Side-chain replacements in a minibinder against 8-oxo-dGTP diphosphatase

The target is 8-oxo-dGTP diphosphatase from Gammaproteobacteria.

Target sequence: MSVSIAKTKRIHVAVGVIMNSDNQILLAKRLNHLHQGGKWEFPGGKVEQGESVTQALTRELKEEVDLTITDTSSLMTISHDYPDKQVLLDIHWVTGFTGEAHGIEGQLVKWVSKLDLQDYDFPDANKPIIDKILELES

Starting binder sequence: NSQAEIDAMPMTPAEKRRVIAILREQIAVHRRIVRETGSEDARRVLRRLENNLRRAENGELTRKEGRRAYRFALRFKFKLEGPQ

The predicted pose of the binder on its target:
Amino acid sequence: MSVSIAKTKRIHVAVGVIMNSDNQILLAKRLNHLHQGGKWEFPGGKVEQGESVTQALTRELKEEVDLTITDTSSLMTISHDYPDKQVLLDIHWVTGFTGEAHGIEGQLVKWVSKLDLQDYDFPDANKPIIDKILELES
Amino acid sequence: NSQAEIDAMPMTPAEKRRVIAILREQIAVHRRIVRETGSEDARRVLRRLENNLRRAENGELTRKEGRRAYRFALRFKFKLEGPQ
């Protein structure tokens, strides 16, 4: 079997759009040495084998921003095809949680109003998420 | 209750090898970044990777802690490689 299997590799990523009672959304600033370092992103991470998206969000949000989540609902999915992999972003609202958000990895985190999201620099792959949030704004 | 007991057990030899391998990989990468750029973010991550490696080598990590150390290192491998 050749290494060409890598081109059919599928990566499932859970993404949490965490909203507090003031309708602010939690953003985390990517550490500077990383790919697209210094840009803002929504917390999340890879769904592991045997996990649901909700289980992955629960684990990732505790490990990255120290929140214990209790309420989620589906928002959207985004598929990205790259030469060597397929990435599925599975984006969920997180509206129930406890704890005080902080960057476990040392990253800066910030609560941002929905209308102010346009002022933050996001990776291009994440811009459809902002577009969707703004579309739903009432 | 039995999952909590399993999580508190020491790592198996296979788990330990896997955790140590990714930690060593990411330590080498982060040492290079620190050396070449002086990045404080990279230095902070490096310190945590090195602490996790020390604990793994000394048998100080439970299975749950080992999985967490593995995921911590894996996140940087993913984020350093970029959108592809």

Every structure and binding outcome below is predicted by computation, and none is measured.

Design 1. Binder K79 forms a salt bridge with target E41, rests on L34 and shares a backbone hydrogen bond with H35. Binder L80 lies against target H33 and L34. What do K79->R and L80->E, both in helix 4, do to the starting design?

Prediction: Predicted binding is reduced, and the start is kept. The variant has no reliable pose, so its contacts are unknown. A charged glutamate probably suits the nonpolar surface of target L34 poorly, though the bulkier arginine may also contribute.

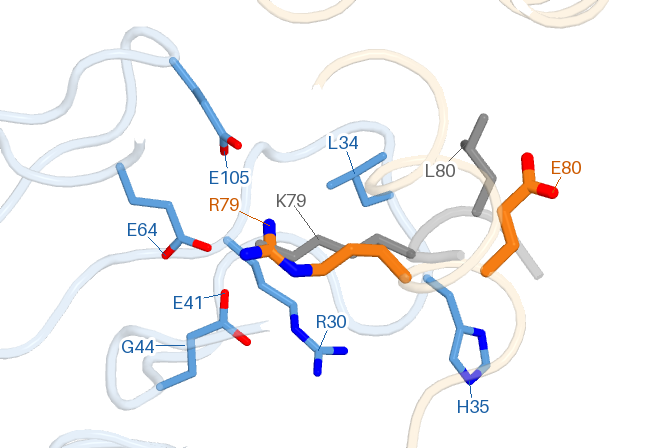
K79->R and L80->E, with old side chains in gray, new ones in orange and target residues, including L34, H35 and E41, in blue. In every panel, a dashed line is a polar contact in that particular model; the text follows the consensus of the predictions, so the two can differ.

Design 2. In helix 3, binder D41 contacts target L31 and hydrogen-bonds to the backbone of N32. Binder P83, in the tail, grazes target H35, Y82 and K85. How do D41->V and P83->A fare?

Prediction: The pair is computed to be strongly unfavorable relative to the start and is dropped. No dependable pose emerges. Valine's side chain cannot hydrogen-bond, which may account for part of the loss.

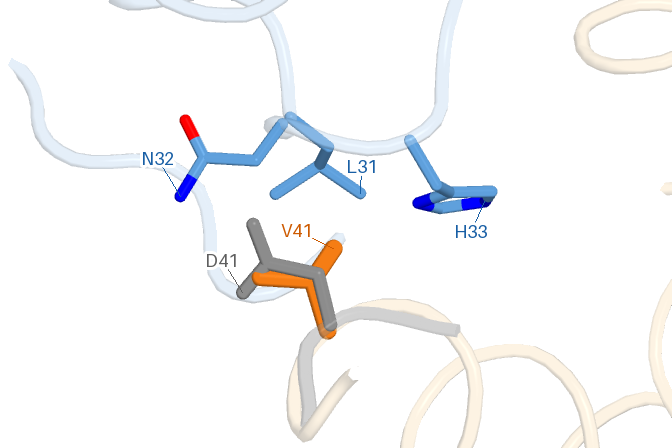
D41->V, overlaid on the earlier pose beside target L31, N32 and H33.

Design 3. Binder I33, in helix 2, leans on target H33, while binder L80 covers target H33 and L34. What follows from I33->A with L80->I?

Prediction: This is a poorer predicted binder than the start, which stays in place. Its placement is uncertain, but shortening one side chain and moving the branch point of the other could loosen the fit around target H33.

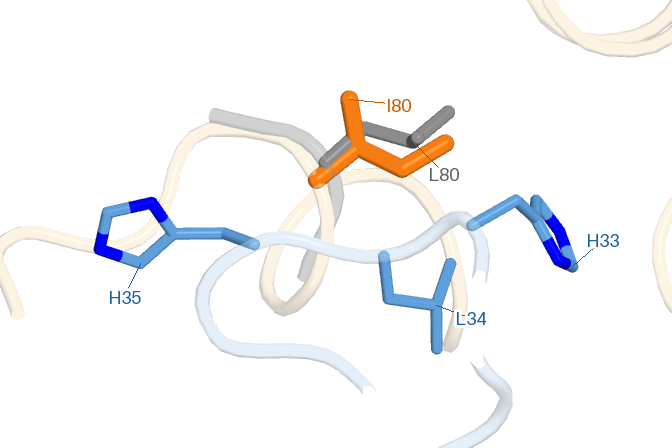
L80->I with target H33, L34 and H35.

Design 4. Neither binder F78, in helix 4, nor Q84, at the end of the tail, keeps a steady contact with the target. What is the effect of F78->Q and Q84->I?

Prediction: Predicted affinity rises sharply, and both replacements are carried forward. Q78 brushes target K46, and I84 lightly touches target R30, H35, Y82, V87, L89 and A125. Binder K79 gains a salt bridge to target E105. Isoleucine may suit its partly nonpolar surroundings, but such light contacts do not fully explain so large a gain.

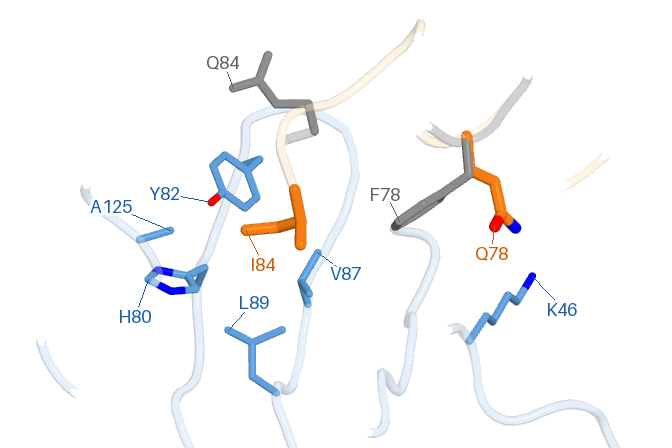
Q84->I and F78->Q near target K46, Y82, V87 and L89, with the old binder overlaid on the new pose.

Design 5. Binder A42, in helix 3, sits against target H33, and binder I84 skims the patch around target V87. What happens with the larger side chains of A42->T and I84->Y?

Prediction: They are predicted to weaken binding greatly, and neither is kept. T42 stays against target H33 and adds a hydrogen bond to it, but binder D41 loses its bond to the target N32 backbone. Y84 only grazes target V13, R30, K46 and V87. The branched threonine may nudge helix 3 out of place, although the tyrosine could share the blame.

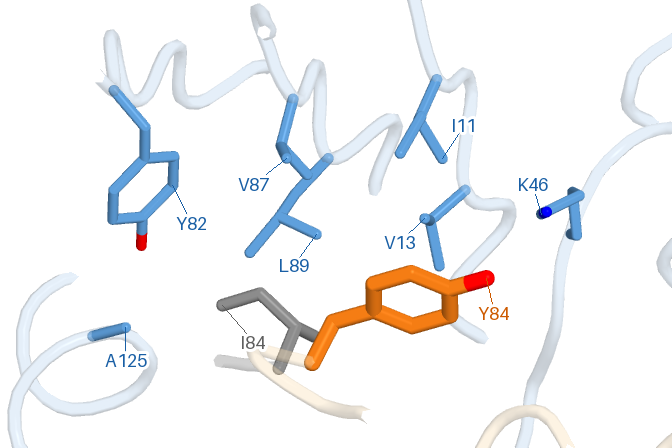
I84->Y among target V13, K46, Y82 and V87.

Design 6. Binder S39, in a loop, just reaches target H33, against which binder A42 rests. How does the best design so far respond to S39->A and A42->L?

Prediction: Predicted affinity falls steeply, so the pair is discarded. Both new residues contact target H33, and L42 also reaches target L31. However, target H33 loses its hydrogen bond with binder H30 and its contact with binder L80. Extra bulk at position 42 plausibly disturbs the histidine's other partners.

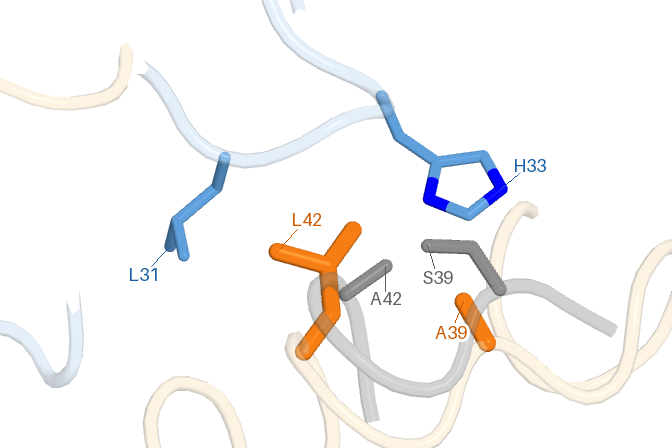
A42->L and S39->A beside target L31 and H33.

Design 7. Binder K79 now pairs with target E41 and E105. Binder P83 lies against target Y82 and K85, and its backbone hydrogen-bonds to target H35. What comes of K79->D with P83->L?

Prediction: Predicted binding is greatly reduced, and both are rejected. D79 stays by target L34 and H35 but trades the glutamates for a salt bridge with target R30. L83 merely brushes target I11 and K85. Binder R75 loses its bridge to target E63, and binder L80 leaves target H33. Reversing a charge beside acidic residues is a likely cost.

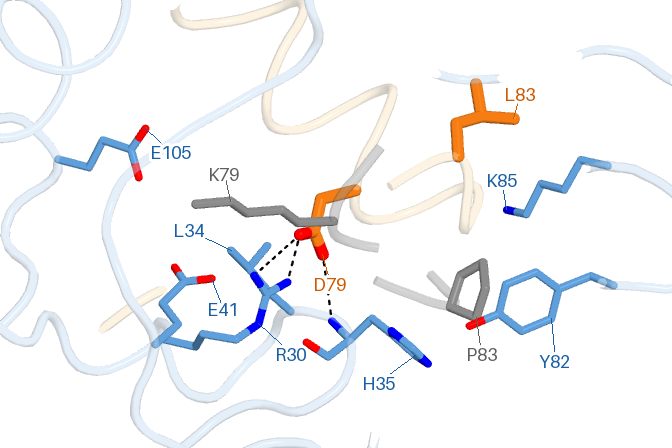
K79->D and P83->L with target R30, E41, Y82, K85 and E105.

Design 8. In the binder's tail, P83 engages target H35, Y82 and K85, while I84 makes only glancing contacts. Where do P83->M and I84->V lead?

Prediction: Predicted binding is essentially unchanged, and the best design so far stands. M83 settles on target I11, and the V84 backbone hydrogen-bonds to target R30. The tail seems to exchange one set of contacts for another of similar worth.

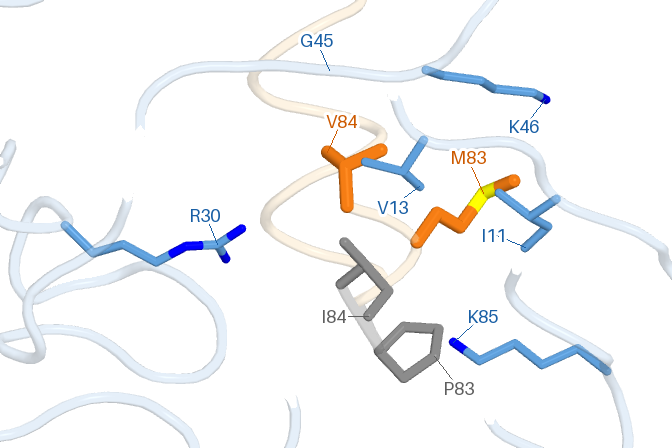
I84->V and P83->M near target I11, V13 and R30, with the old binder overlaid on the new pose.

Design 9. Binder H30, in helix 2, hydrogen-bonds to target H33, which binder A42 also touches. What results from H30->S and A42->T?

Prediction: The result is a much poorer predicted binder and is set aside. There is no trustworthy pose to inspect. Serine may be too short to keep the hydrogen bond, and a larger residue at position 42 again accompanies a heavy loss.

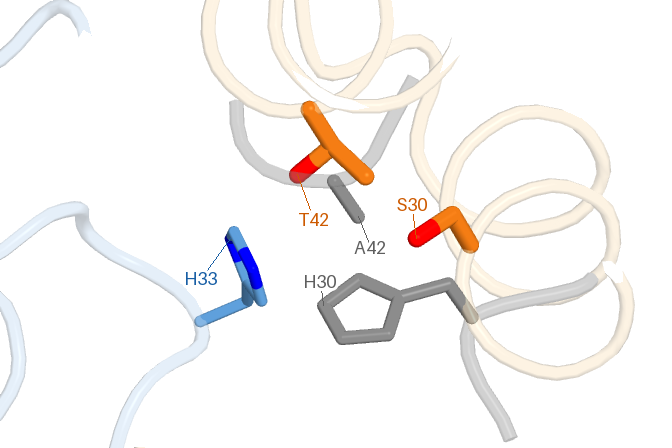
A42->T and H30->S around target H33.

Design 10. Binder V45, in helix 3, lightly touches target L31 and H33. Binder R75, in helix 4, sits among target E60, E63, E64 and E105. How do V45->L and R75->Y affect binding?

Prediction: They are computed to be highly unfavorable and are not adopted. The binder cannot be placed with confidence. A neutral tyrosine cannot replace arginine's salt bridges, which is a likely cause, though the leucine's share is unknown.

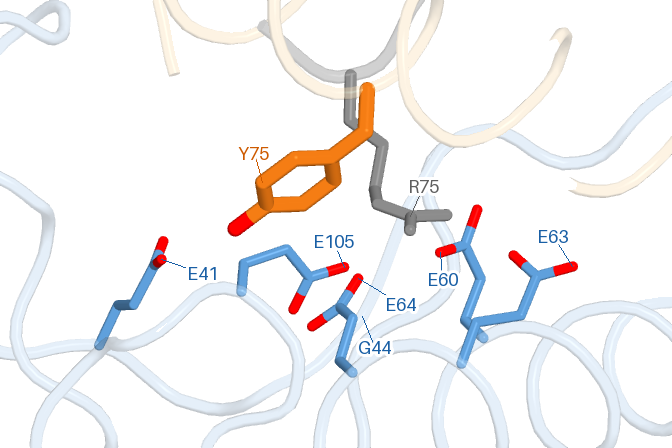
R75->Y with target E60, E63, E64 and E105.

Design 11. Binder R48, in helix 3, hydrogen-bonds to the backbone of target I104. Binder R71, in helix 4, forms a salt bridge with target E63 but also lies against the positively charged target R59. What do R48->M and R71->H bring?

Prediction: Predicted binding is improved, and both join the best design so far. M48 grazes target I104 and E105, and H71 rests on target E48 and R59. Binder R68 gains contact with target E63, while binder K79 loses its bridge to target E105. Relief of repulsion near target R59 may outweigh the lost polar bonds.

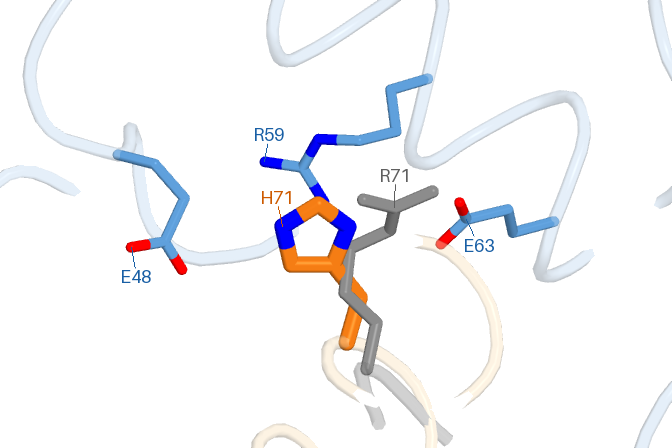
R71->H beside target E48, R59 and E63.

Design 12. Binder R75 now forms salt bridges with target E60, E63, E64 and E105, and binder L80 still contacts target H33 and L34. What is expected from R75->L and L80->M?

Prediction: Predicted affinity falls a long way, and neither replacement stays. L75 touches target E64 and E105 without balancing their charge. M80 contacts only target L34, and the binder P83 backbone loses its hydrogen bond to target H35. A hydrocarbon in this acidic cluster is probably the main penalty.

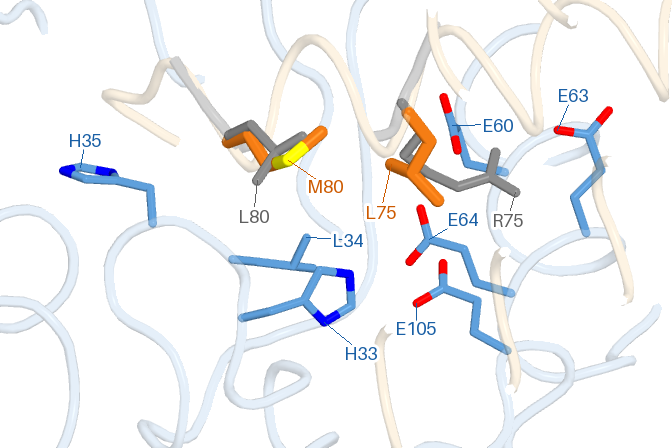
R75->L and L80->M with target H33, L34, E60, E63, E64 and E105.

Design 13. Binder F72, in helix 4, presses against target E105, and binder P83 engages target H35, Y82 and K85. How does a design with F72->M and P83->I compare?

Prediction: It is a better predicted binder and becomes the best design so far. I83 lies against target I11, while M72 hardly reaches target E105. Binder M48 now contacts that glutamate, and binder H71 hydrogen-bonds to target E63. Binder F76 and I84 give up contact with target L31 and V87, respectively. The nonpolar contact at target I11 may help, but design 8 has one without a gain, so the adjustments around position 72 may matter too.

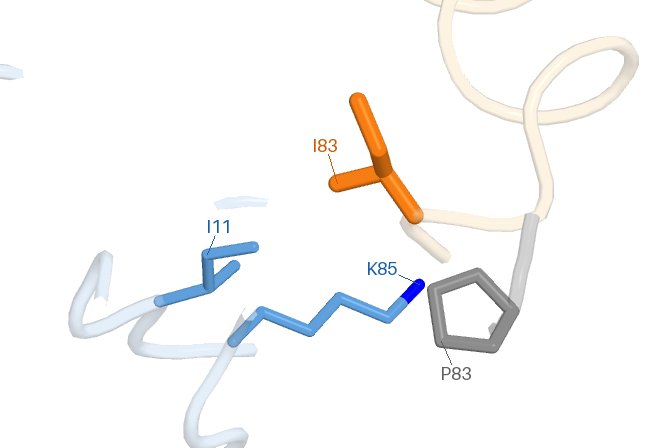
P83->I near target I11 and K85, with the old binder overlaid on the new pose.

Design 14. Binder M48 rests on target E105, and binder H71 lies against target R59 and E63, hydrogen-bonding to the latter. What happens with M48->F and H71->G?

Prediction: The pair is predicted to weaken binding and is left behind. F48 finds no lasting contact, and G71 scarcely touches target E63, which binder R68 also leaves. Binder D41 gains a hydrogen bond to target N32, apparently too little to offset the lost packing.

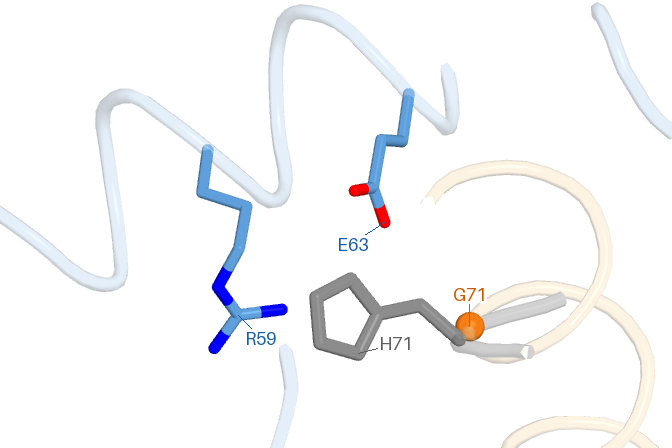
H71->G beside target R59 and E63.

Design 15. Binder L74, in helix 4, skims target E48, and the backbone of binder I84 now hydrogen-bonds to target R30. What is the outcome of L74->F with I84->V?

Prediction: Predicted binding is reduced, so L74 and I84 remain. F74 brushes target K46, V84 keeps the backbone bond, and binder F76 regains target L31. These contacts offer no clear explanation for the decline.

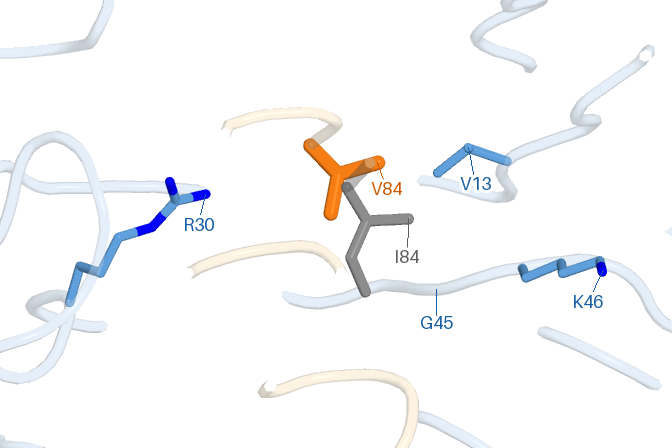
I84->V among target V13, R30, G45 and K46.

Design 16. Binder R75 bridges the target's glutamate cluster, despite lying near target R59, and binder I83 contacts target I11. How do R75->D and I83->Q fare?

Prediction: This combination is computed to be very unfavorable and is dropped. D75 places negative charge near target E60, E64 and E105, and Q83 only grazes target K9, I11, K46 and K85. Binder R68 loses target E63. Repulsion likely overwhelms the new bonds from binder D41 to target N32 and from binder K79 to target E64.

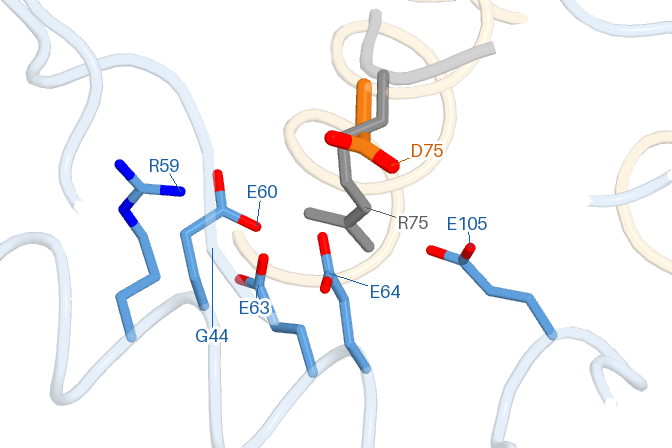
R75->D with target R59, E60, E63, E64 and E105.

Design 17. Binder D41 touches target L31 and bonds to the target N32 backbone, while binder R75 pairs with target E60, E63, E64 and E105. What follows from D41->S and R75->K?

Prediction: Predicted affinity falls, and neither is retained. S41 stays on target L31 but hydrogen-bonds to target H33 instead of N32. K75 keeps the salt bridges except that to target E63, which also loses its hydrogen bond with binder H71. Lysine seems to span the cluster less well than arginine's broad charged group, though the serine may contribute.

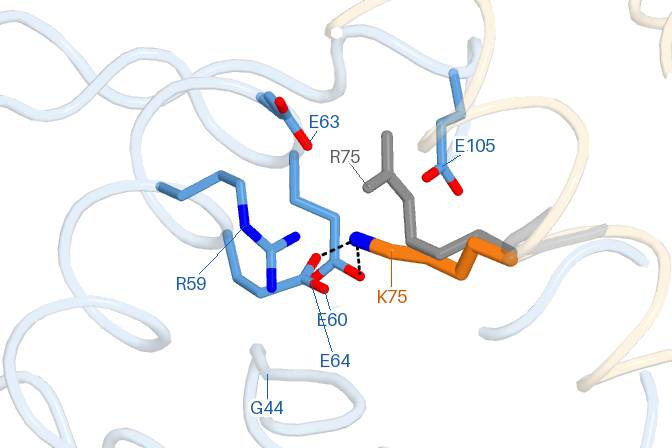
R75->K among target E60, E63, E64 and E105.

Design 18. Binder H71 contacts target R59 and hydrogen-bonds to target E63, and binder I84 bonds through its backbone to target R30. What do the reversions H71->R and I84->Q do?

Prediction: They give a poorer predicted binder, and the best design so far holds. R71 forms a salt bridge with target E63 but again brings positive charge close to target R59. Q84 preserves the backbone bond. Renewed repulsion, a less hydrophobic tail, or both could be responsible.

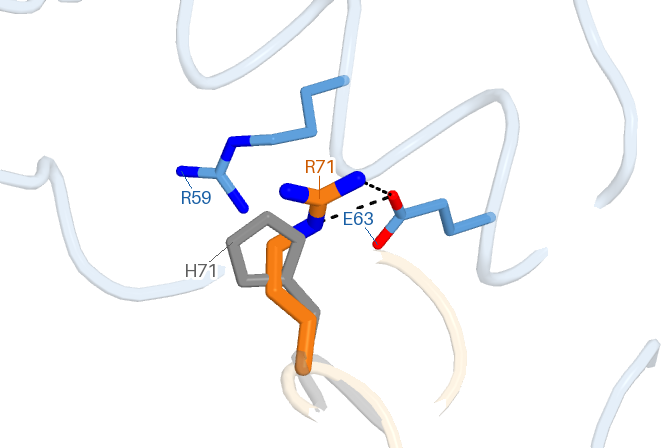
H71->R beside target R59 and E63.

Design 19. Binder R44, in helix 3, lies against target G106, whereas binder T62, in a loop, has no stable target contact. What is the effect of R44->M and T62->N?

Prediction: Predicted binding is about the same, and the pair is not taken up. M44 contacts target L31 and G106, while N62 still finds no steady partner. Binder D41 gains a hydrogen bond to target N32, and binder F76 reaches target L31. The charge at position 44 appears dispensable, and the added contacts bring no evident benefit.

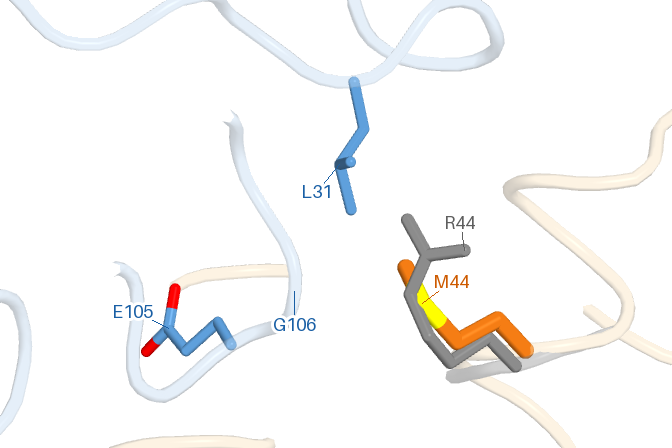
R44->M near target L31, E105 and G106.

The best predicted binder overall is design 13, which carries R48->M, R71->H, F72->M, F78->Q, P83->I and Q84->I. Its predicted binding is greatly improved over the start, and its interface is modelled with confidence.

Final binder sequence: NSQAEIDAMPMTPAEKRRVIAILREQIAVHRRIVRETGSEDARRVLRMLENNLRRAENGELTRKEGRRAYHMALRFKQKLEGII

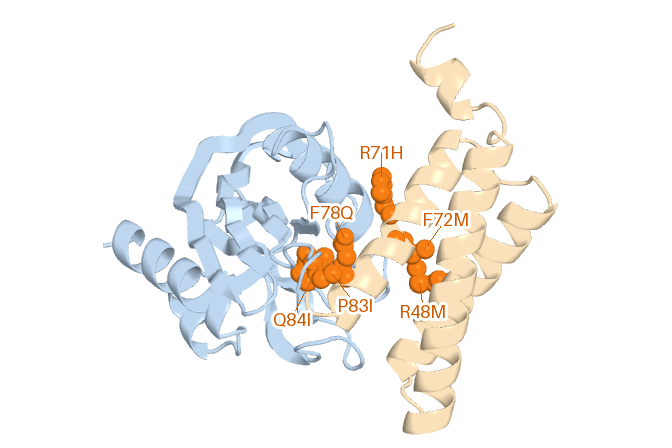
The whole final complex, with the target in pale blue, the binder in pale orange and side chains that differ from the start as orange spheres.

What does this target want from a binder? Because the replacements come in pairs, the preference at any single position is an inference. The predictions most consistently favor arginine at binder position 75, facing target E60, E63, E64 and E105. The design with lysine there loses ground, and those with tyrosine, leucine or aspartate lose much more. They also favor lysine at binder position 79, paired with target E41.

Around the target loop from L31 to H35, the predictions favor keeping a close fit. Binder H30 and D41 supply hydrogen bonds, binder I33, V45, F76 and L80 supply nonpolar surface, and position 42 does best as a small alanine. Elsewhere they favor histidine at binder position 71 beside target R59 and E63, methionines at 48 and 72 near target E105, glutamine at 78 by target K46, and isoleucines at 83 and 84 near target I11 and R30.

The predictions argue against acidic residues at binder positions 75, 79 and 80, added bulk at 42, positive charge at 71, and trimming the side chains that surround target H33. A new contact is not enough by itself, since several designs gain one while their predicted affinity falls.